# Reading a minibinder interface on a bacterial DNA repair methyltransferase

A helix-borne tyrosine, surrounded by glycines, marks this site on bacterial methylated-DNA--protein-cysteine methyltransferase. The binder is an 80-residue helical miniprotein. All structures and outcomes here come from computation, not from measured binding.

Target sequence: MYFHIMQKIQTYNSPLGNLTLVSNGIALTGIWFEKQKPLQHIFKLPHEVCNLPIFDDTKRWLDIYFEGDVPNFTPLLCPEGTHFRQQVWNYLLQIPYGKTTTYGALAKKMALHLQKQKMSAQAIGGAVGHNPIPIIIPCHRVIGTNGTMIGYASGIWRKEFLLELESKK

Starting binder: MDFQELYEKIQENIKDEEDLAMFNDALFNDESAEEVRKSLGGEAADIVLAFFDELEENGLREGFIEFLDEKIEEELEEDQ

A model of the two together, with the target as the first chain:
């Protein structure tokens, strides 16, 4: 038997639709778009709508970002996942604003980091797709080698929007 | 439908490693086949759509995602 931690939540209106921000009380653990399945599970667990410094930081970051500027700070993040997934997300955070990378390039970075000759493509795709803090952890900057766009939370149109926004700066 | 058999069919039909990564990215993002069709181009898109259609038509998507999560974790732990 384990104890559930009270989820702290706040909402944010964005050009991508309403966002639900999730925190452990200190750090941001999730950003979810409307009707995403993980959000439904969060609402079934103990949760509280409240104001917290982390939500103020996150909203300030999102305000700057959606105005077409580059925030010069990052809110405190605590994305939950395996050590492998967390390292992939750390590499995503290093992708510069307005730039993109490929799943193959991420796989090469992870192979080097883990001192392996090769990295599973499915593991890379899974880690990118399991990103619990989209926008701030920029999984939208990962595309196919030919510029192919697939895989984004609650619709590819959000990925297209974010990439277009970043291209205007 | 046997998830191991479906997994093997996907591996046999999606040969390009980047296409497999894109398949998993889309699948784990809970994208519908309809949304994927709006955004895709190229041959890899046709293969991905066929598998998404089959999973949706048979109500198997969530079960298959859980199977894949366990499969991937086992493979990563064996390599580490």
């Amino acid at each position: 038997m384990y104890f559930h931690i009270m989820q702290k939540i706040q909402t944010y209106n964005s050009p991508l639709g309403n966002l639900t921000l999730v925190s452990n009380g200190i750090a941001l653990t999730g950003i979810w778009f409307e009707k995403q399945k993980p959000l439904q599970h969060i609402f079934k667990l103990p949760h509280e709508v409240c104001n917290l410094p982390i939500f103020d930081d996150t909203k300030r970051w999102l305000d700057i970002y959606f105005e077409g500027d580059v925030p010069n700070f990052t809110p405190l993040l605590c994305p939950e996942g395996t050590h492998f997934r967390q390292q992939v997300w750390n590499y995503l955070l290093q992708i510069p604003y307005g730039k993109t990378t490929t799943y193959g390039a991420l796989a090469k970075k992870m192979a080097l980091h883990l001192q392996k000759q090769k990295m599973s493509a499915q593991a890379i795709g899974g880690a990118v797709g399991h990103n619990p803090i989209p926008i701030i952890i920029p999984c939208h900057r990962v595309i196919g080698t030919n510029g192919t766009m697939i895989g984004y939370a609650s619709g590819i149109w959000r990925k297209e929007f974010l990439l277009e926004l970043e291209s205007k700066k | 439908m046997d998830f191991q058999e479906l997994y093997e069919k996907i591996q046999e039909n999606i040969k390009d490693e980047e296409d497999l990564a894109m398949f998993n990215d889309a699948l784990f993002n809970d994208e519908s086949a309809e949304e994927v069709r709006k955004s895709l181009g190229g041959e890899a898109a046709d293969i991905v759509l066929a598998f998404f259609d089959e999973l949706e038509e048979n109500g198997l998507r969530e079960g298959f995602i859980e199977f894949l999560d366990e499969k991937i974790e086992e493979e990563l732990e064996e390599d580490q």

Each round mutates the baseline, meaning the best binder so far, initially the starting one.

## Round 1: E17P/N29G/I72Q/E73K

Binder Glu17 touches target Ala121, Asn29 hydrogen-bonds to the target's Ala153 backbone, Ile72 rests against target Gln122 and Ala123, and Glu73 grazes target Thr82. The set is predicted to be strongly deleterious. No reliable complex emerges, so causes are guesswork, but proline and glycine could destabilize binder helix 2.

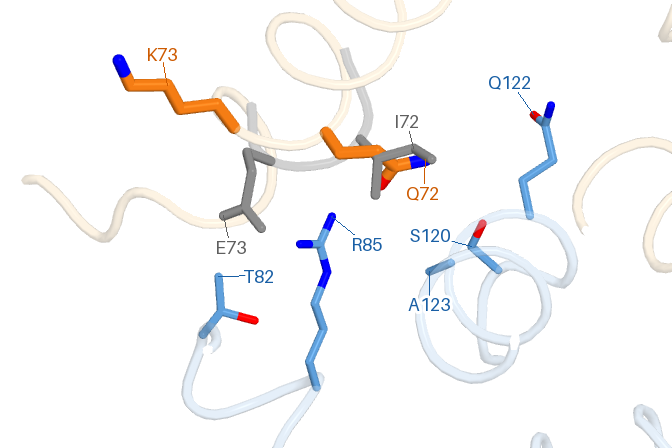
I72Q/E73K overlaid on the baseline pose near target Thr82, Gln122 and Ala123, with old side chains gray, new ones orange and target residues blue. Each close-up shows one of several predicted models, with close polar atoms joined by dashes; the discussion ignores those that don't recur across predictions.

## Round 2: A21Q/D69S/D79E

Binder Ala21 nestles against target Tyr103 and Ala121, while Asp69 and Asp79 form salt bridges with target Arg85 and Lys116, respectively. This variant ranks far worse. Its placement is uncertain; glutamine may be too bulky, and serine cannot supply the charge.

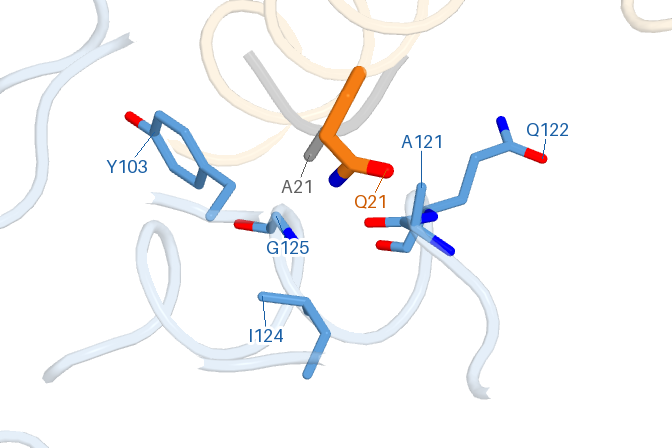
A21Q overlaid on the baseline pose beside target Tyr103 and Ala121.

## Round 3: D25N/F28I

In binder helix 2, Asp25 hydrogen-bonds to target Tyr103, and Phe28 covers target Gly126, Gly129 and His130. The pair is expected to enhance affinity greatly and becomes the baseline. Asn25 keeps the tyrosine bond and adds one to the target's Gly151 backbone, while Ile28 covers the same patch. A neutral amide is probably easier to bury than a carboxylate, though either mutation could be responsible.

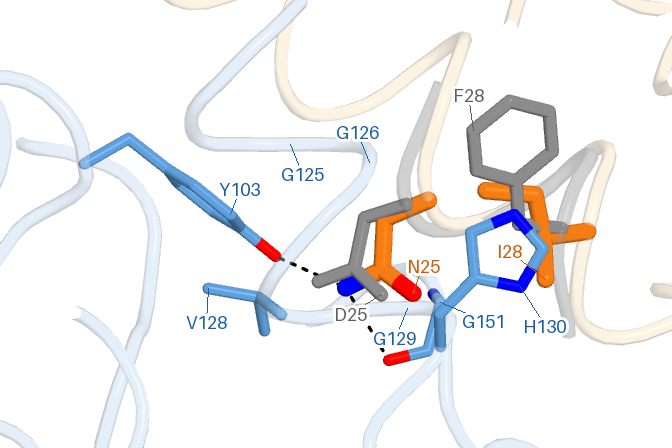
D25N/F28I facing target Tyr103, Gly129, His130 and Gly151.

## Round 4: E17D/M22N

Binder Glu17 touches target Ala121, and Met22 spans target Tyr103, Gly144, Thr148 and Ile150. Together, the mutations are predicted to impair binding. Asp17 retains its contact, but Asn22 reaches only Tyr103 and Ile150, a loss of coverage that may contribute.

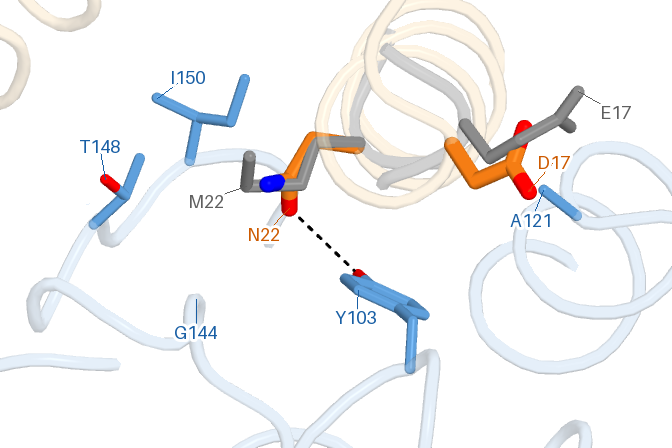
E17D/M22N near target Ala121, Tyr103 and Ile150.

## Round 5: E18K/D30I/E31R/E62P

Binder Glu18 hydrogen-bonds to target Thr145, and Glu31 to the target's Gly151 and Tyr152 backbone. Asp30 brushes target Lys37, which pairs with binder Glu62. A much weaker binder is expected. The complex cannot be modelled convincingly; removing these acids beside a partly basic surface and putting proline in helix 5 are both suspects.

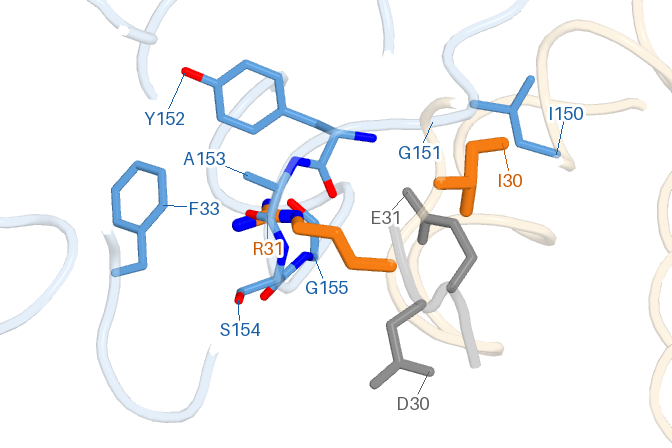
D30I/E31R overlaid on the baseline pose by target Gly151 and Tyr152.

## Round 6: E17D/E35D/V36I/E62D

Binder Glu17 meets target Ala121, and Glu62 pairs with target Lys37. In helix 3, Glu35 hydrogen-bonds to the target's Ile156 backbone and Val36 touches target Ile150. The combination ranks better and is carried forward. Those interactions persist, and binder Asn24 engages target Gln122 more fully. Shorter acids may cost less to immobilize, but the contacts offer no clear explanation.

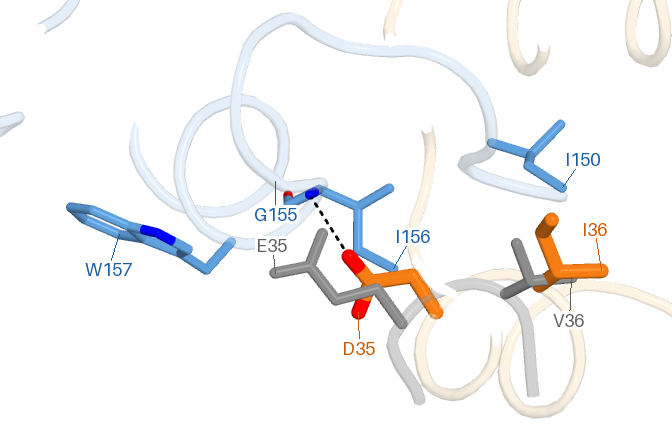
E35D/V36I against target Ile150 and Ile156.

## Round 7: A21V/I28M/E73K

Binder Ala21 sits against target Tyr103 and Ala121, Ile28 covers target Gly126, Gly129 and His130, and Glu73 skims target Thr82. The prediction is sharply impaired binding. Val21 additionally meets target Gly125, Met28 keeps only His130, and Lys73 makes no lasting contact. Binder Asn25 also loses target Gly151, suggesting that extra bulk unseats helix 2.

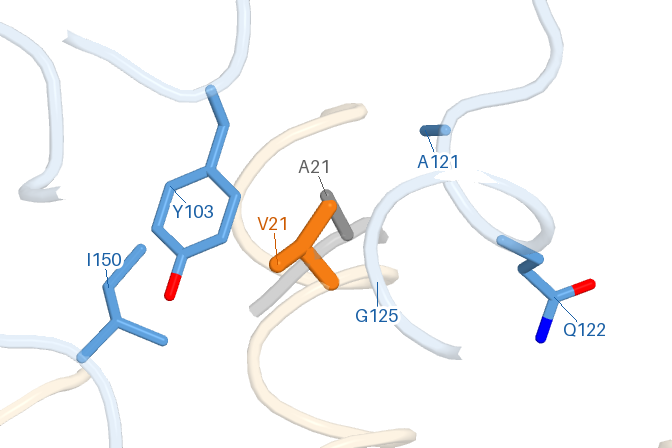
A21V among target Tyr103, Ala121 and Gly125.

## Round 8: E18Q/L20F/I65L/D69A

Binder Glu18 hydrogen-bonds to target Thr145, Leu20 touches target Gln122, Ile65 grazes target His130, and Asp69 links target Arg85 and His130. These mutations are expected to reduce affinity substantially. Gln18 and Phe20 keep their partners, whereas Leu65 and Ala69 disengage. The lost Asp69 interactions are a plausible cause, consistent with round 2.

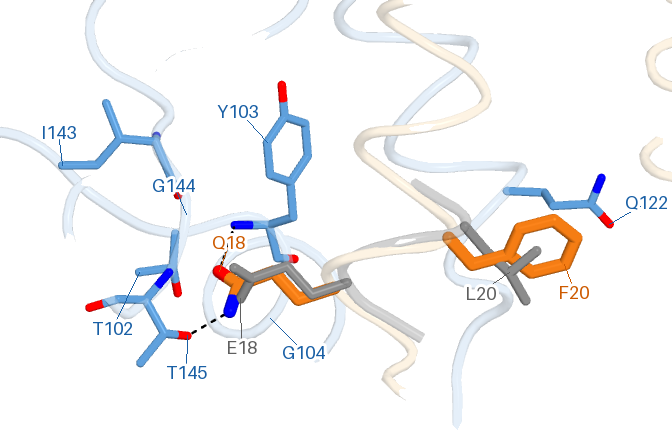
E18Q/L20F near target Tyr103, Gln122 and Thr145.

## Round 9: A26S/N29R/E31L/D79E

Binder Ala26 touches target Ile150, Asn29 and Glu31 hydrogen-bond to the target's Ala153 and Tyr152 backbone, respectively, and Asp79 pairs with target Lys116. The set is predicted to be neutral, so the baseline stays. Ser26 loses contact and Leu31 cannot form the bond, but Arg29 finds the target's Gly129 and Asn131 backbone, and Glu79 keeps the salt bridge. Gains and losses may cancel.

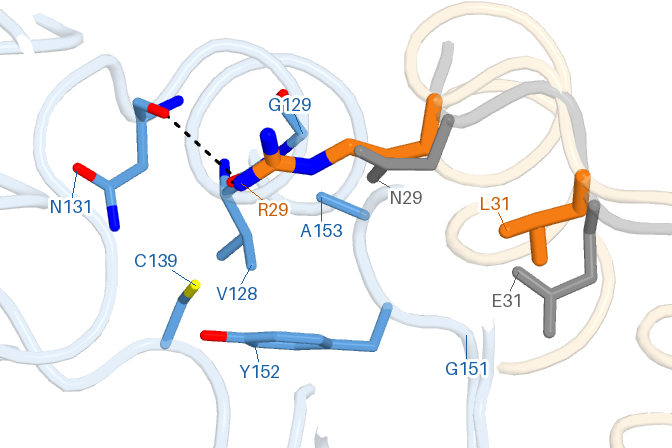
N29R/E31L near target Gly129, Asn131 and Gly151.

## Round 10: E18R/D62N

Binder Glu18 hydrogen-bonds to target Thr145 through both backbone and side chain, while Asp62 pairs with target Lys37. This variant is expected to be a weaker binder. Arg18 only grazes the threonine and Asn62 lets go of the lysine, so either acid may be missed.

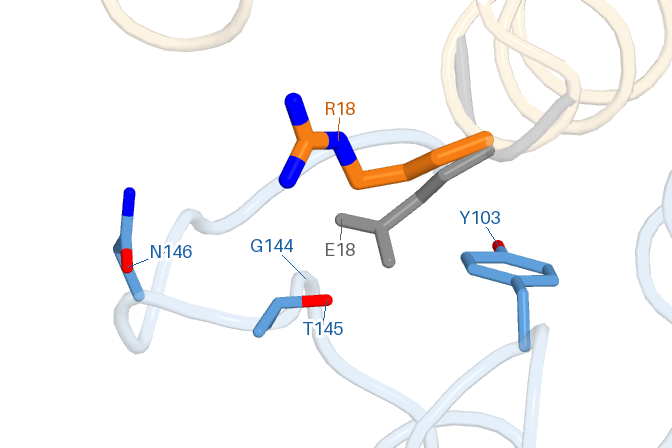
E18R beside target Gly144 and Thr145.

## Round 11: Q4K/I14L/N24V

Binder Gln4 and Ile14 have no persistent target partners; Asn24 hydrogen-bonds to target Gln122 and touches target Gly125. Predicted to be beneficial, the trio becomes the baseline. Lys4 and Leu14 remain off the interface, Val24 fits against Gln122 and Gly125, and binder Tyr7 replaces Gln11 in bonding to Gln122. Nonpolar contact may suit this spot, although effects on the binder's fold could also contribute.

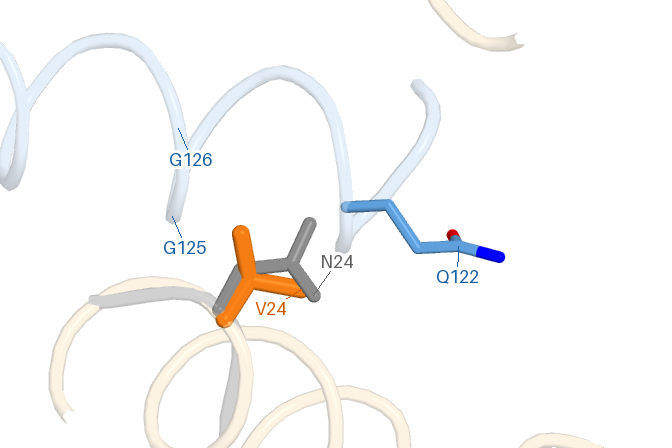
N24V against target Gln122 and Gly125.

## Round 12: M22N/A50S/D53E

Binder Met22 lies across target Tyr103, Thr148 and Ile150, while Ala50 and Asp53 in helix 4 are off the interface. The result ranks far worse. Asn22 keeps only Ile150, and binder Val24 and Asn25 lose target Gly125. Helix 2 may have shifted, possibly with help from the helix 4 mutations.

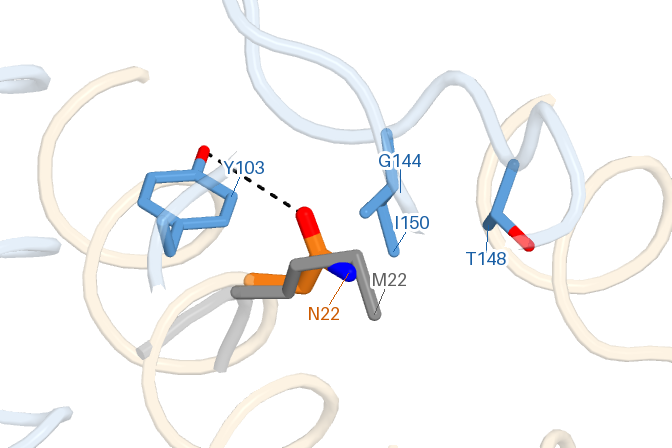
M22N near target Tyr103, Thr148 and Ile150.

## Round 13: M22N/L68V

Binder Met22 again starts against target Tyr103, Thr148 and Ile150; Leu68 has no regular target partner. The predicted effect is neutral, and the baseline stands. Asn22 retains Tyr103 and Ile150, and Val68 stays off the interface. Methionine therefore seems dispensable in some contexts, so M22N alone need not explain rounds 4 and 12.

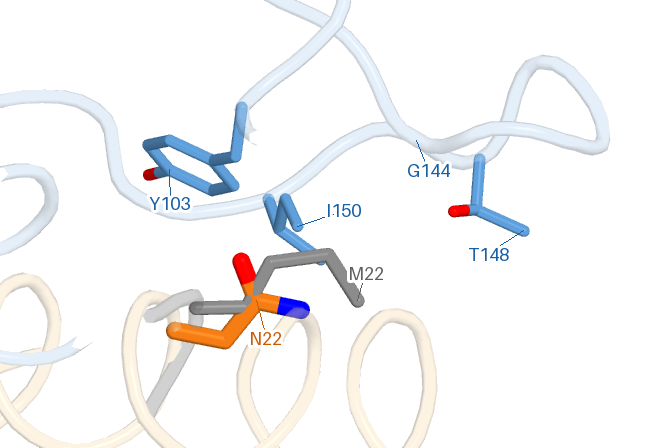
M22N beside target Tyr103 and Ile150.

## Round 14: K38R/L76Q

Binder Lys38 pairs with target Glu160. Leu76 rests against target Phe84 and Ala123, with its backbone hydrogen-bonded to target Lys116. The mutations are predicted to be deleterious. Arg38 preserves the salt bridge, but Gln76 keeps only Phe84, suggesting that this nonpolar patch prefers leucine.

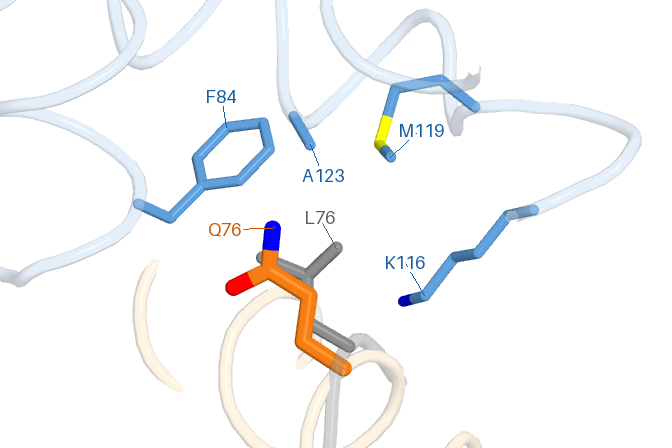
L76Q near target Phe84, Lys116 and Ala123.

## Round 15: D17E/N25E

Binder Asp17 touches target Ala121, and Asn25 hydrogen-bonds to target Tyr103 and the Gly151 backbone. Affinity is expected to fall. Glu17 keeps its contact; Glu25 holds the tyrosine and reaches target Val128 but loses the backbone bond. As with the original Asp25, burying a charge here probably carries a cost.

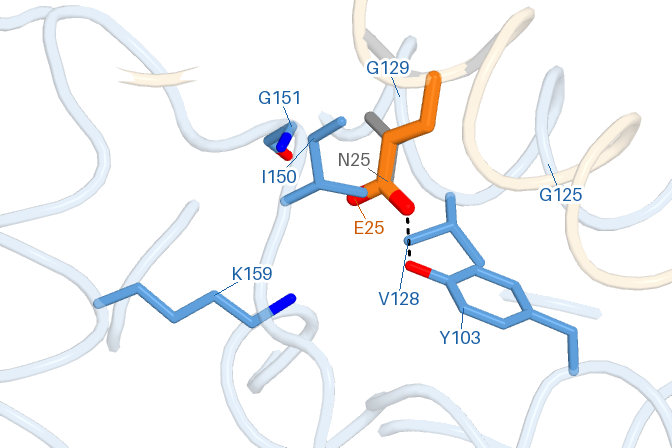
N25E among target Tyr103, Val128 and Gly151.

## Round 16: E31K/D62M/E73Y/D79E

Binder Glu31 touches target Ile150 and hydrogen-bonds to the target's Tyr152 backbone. Asp62 pairs with target Lys37, Glu73 skims target Thr82, and Asp79 touches target Lys116. The variant ranks worse and is dropped. Tyr73 remains marginal and Glu79 forms a salt bridge, but Met62 gives one up and Lys31 sits near target Lys37. Lost attraction and added repulsion there may explain the decline.

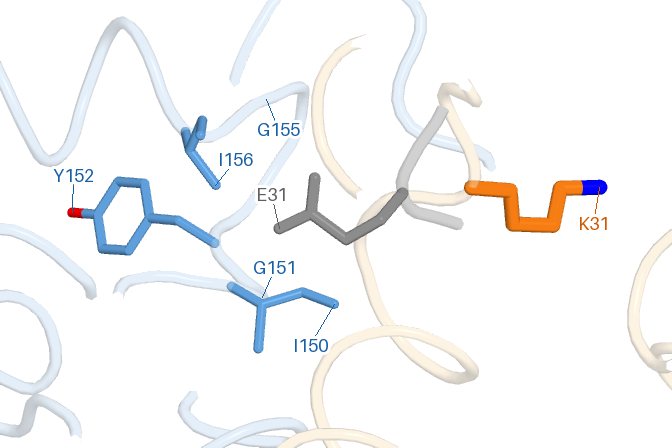
E31K near target Ile150, Gly151 and Tyr152.

## What this target wants

The best design comes from round 11, includes the mutations of rounds 3 and 6, and ranks far better than the start, with a confidently predicted interface.

Final binder: MDFKELYEKIQENLKDDEDLAMFVNALINDESAEDIRKSLGGEAADIVLAFFDELEENGLRDGFIEFLDEKIEEELEEDQ

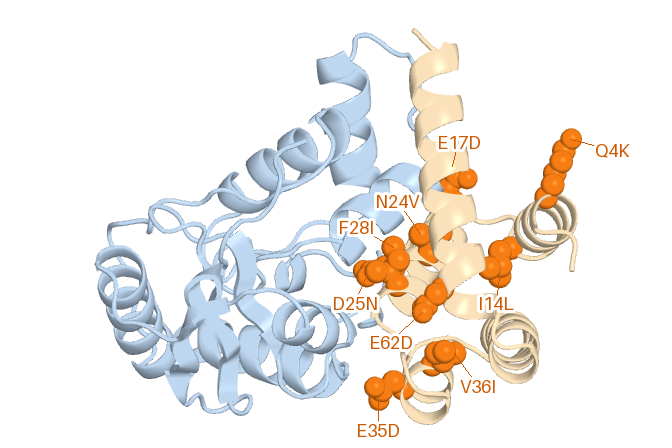
The final complex, with the target pale blue, the binder pale orange and mutated side chains as orange spheres.

Mutations always came in groups, so individual preferences are inferences. The predictions favor a close-fitting binder helix 2: small Ala21 against target Tyr103 and Ala121, neutral Asn25 linking Tyr103 to the Gly151 backbone, and nonpolar Val24 and Ile28 over the target's glycine-rich helix. Binder Met22 and Ile36 cover target Ile150, although position 22 sometimes tolerates asparagine.

Around this core, they favor binder Glu18 at target Thr145, Asp35 at the target's Ile156 backbone, Asp62 opposite target Lys37, Asp69 between target Arg85 and His130, and hydrophobic Leu76 against target Phe84.

In the binder, they disfavor bulk at 21, an acid at 25, positive charge at 18 or 31, loss of the acids at 62 or 69, and helix-breaking residues in helices 2 and 5.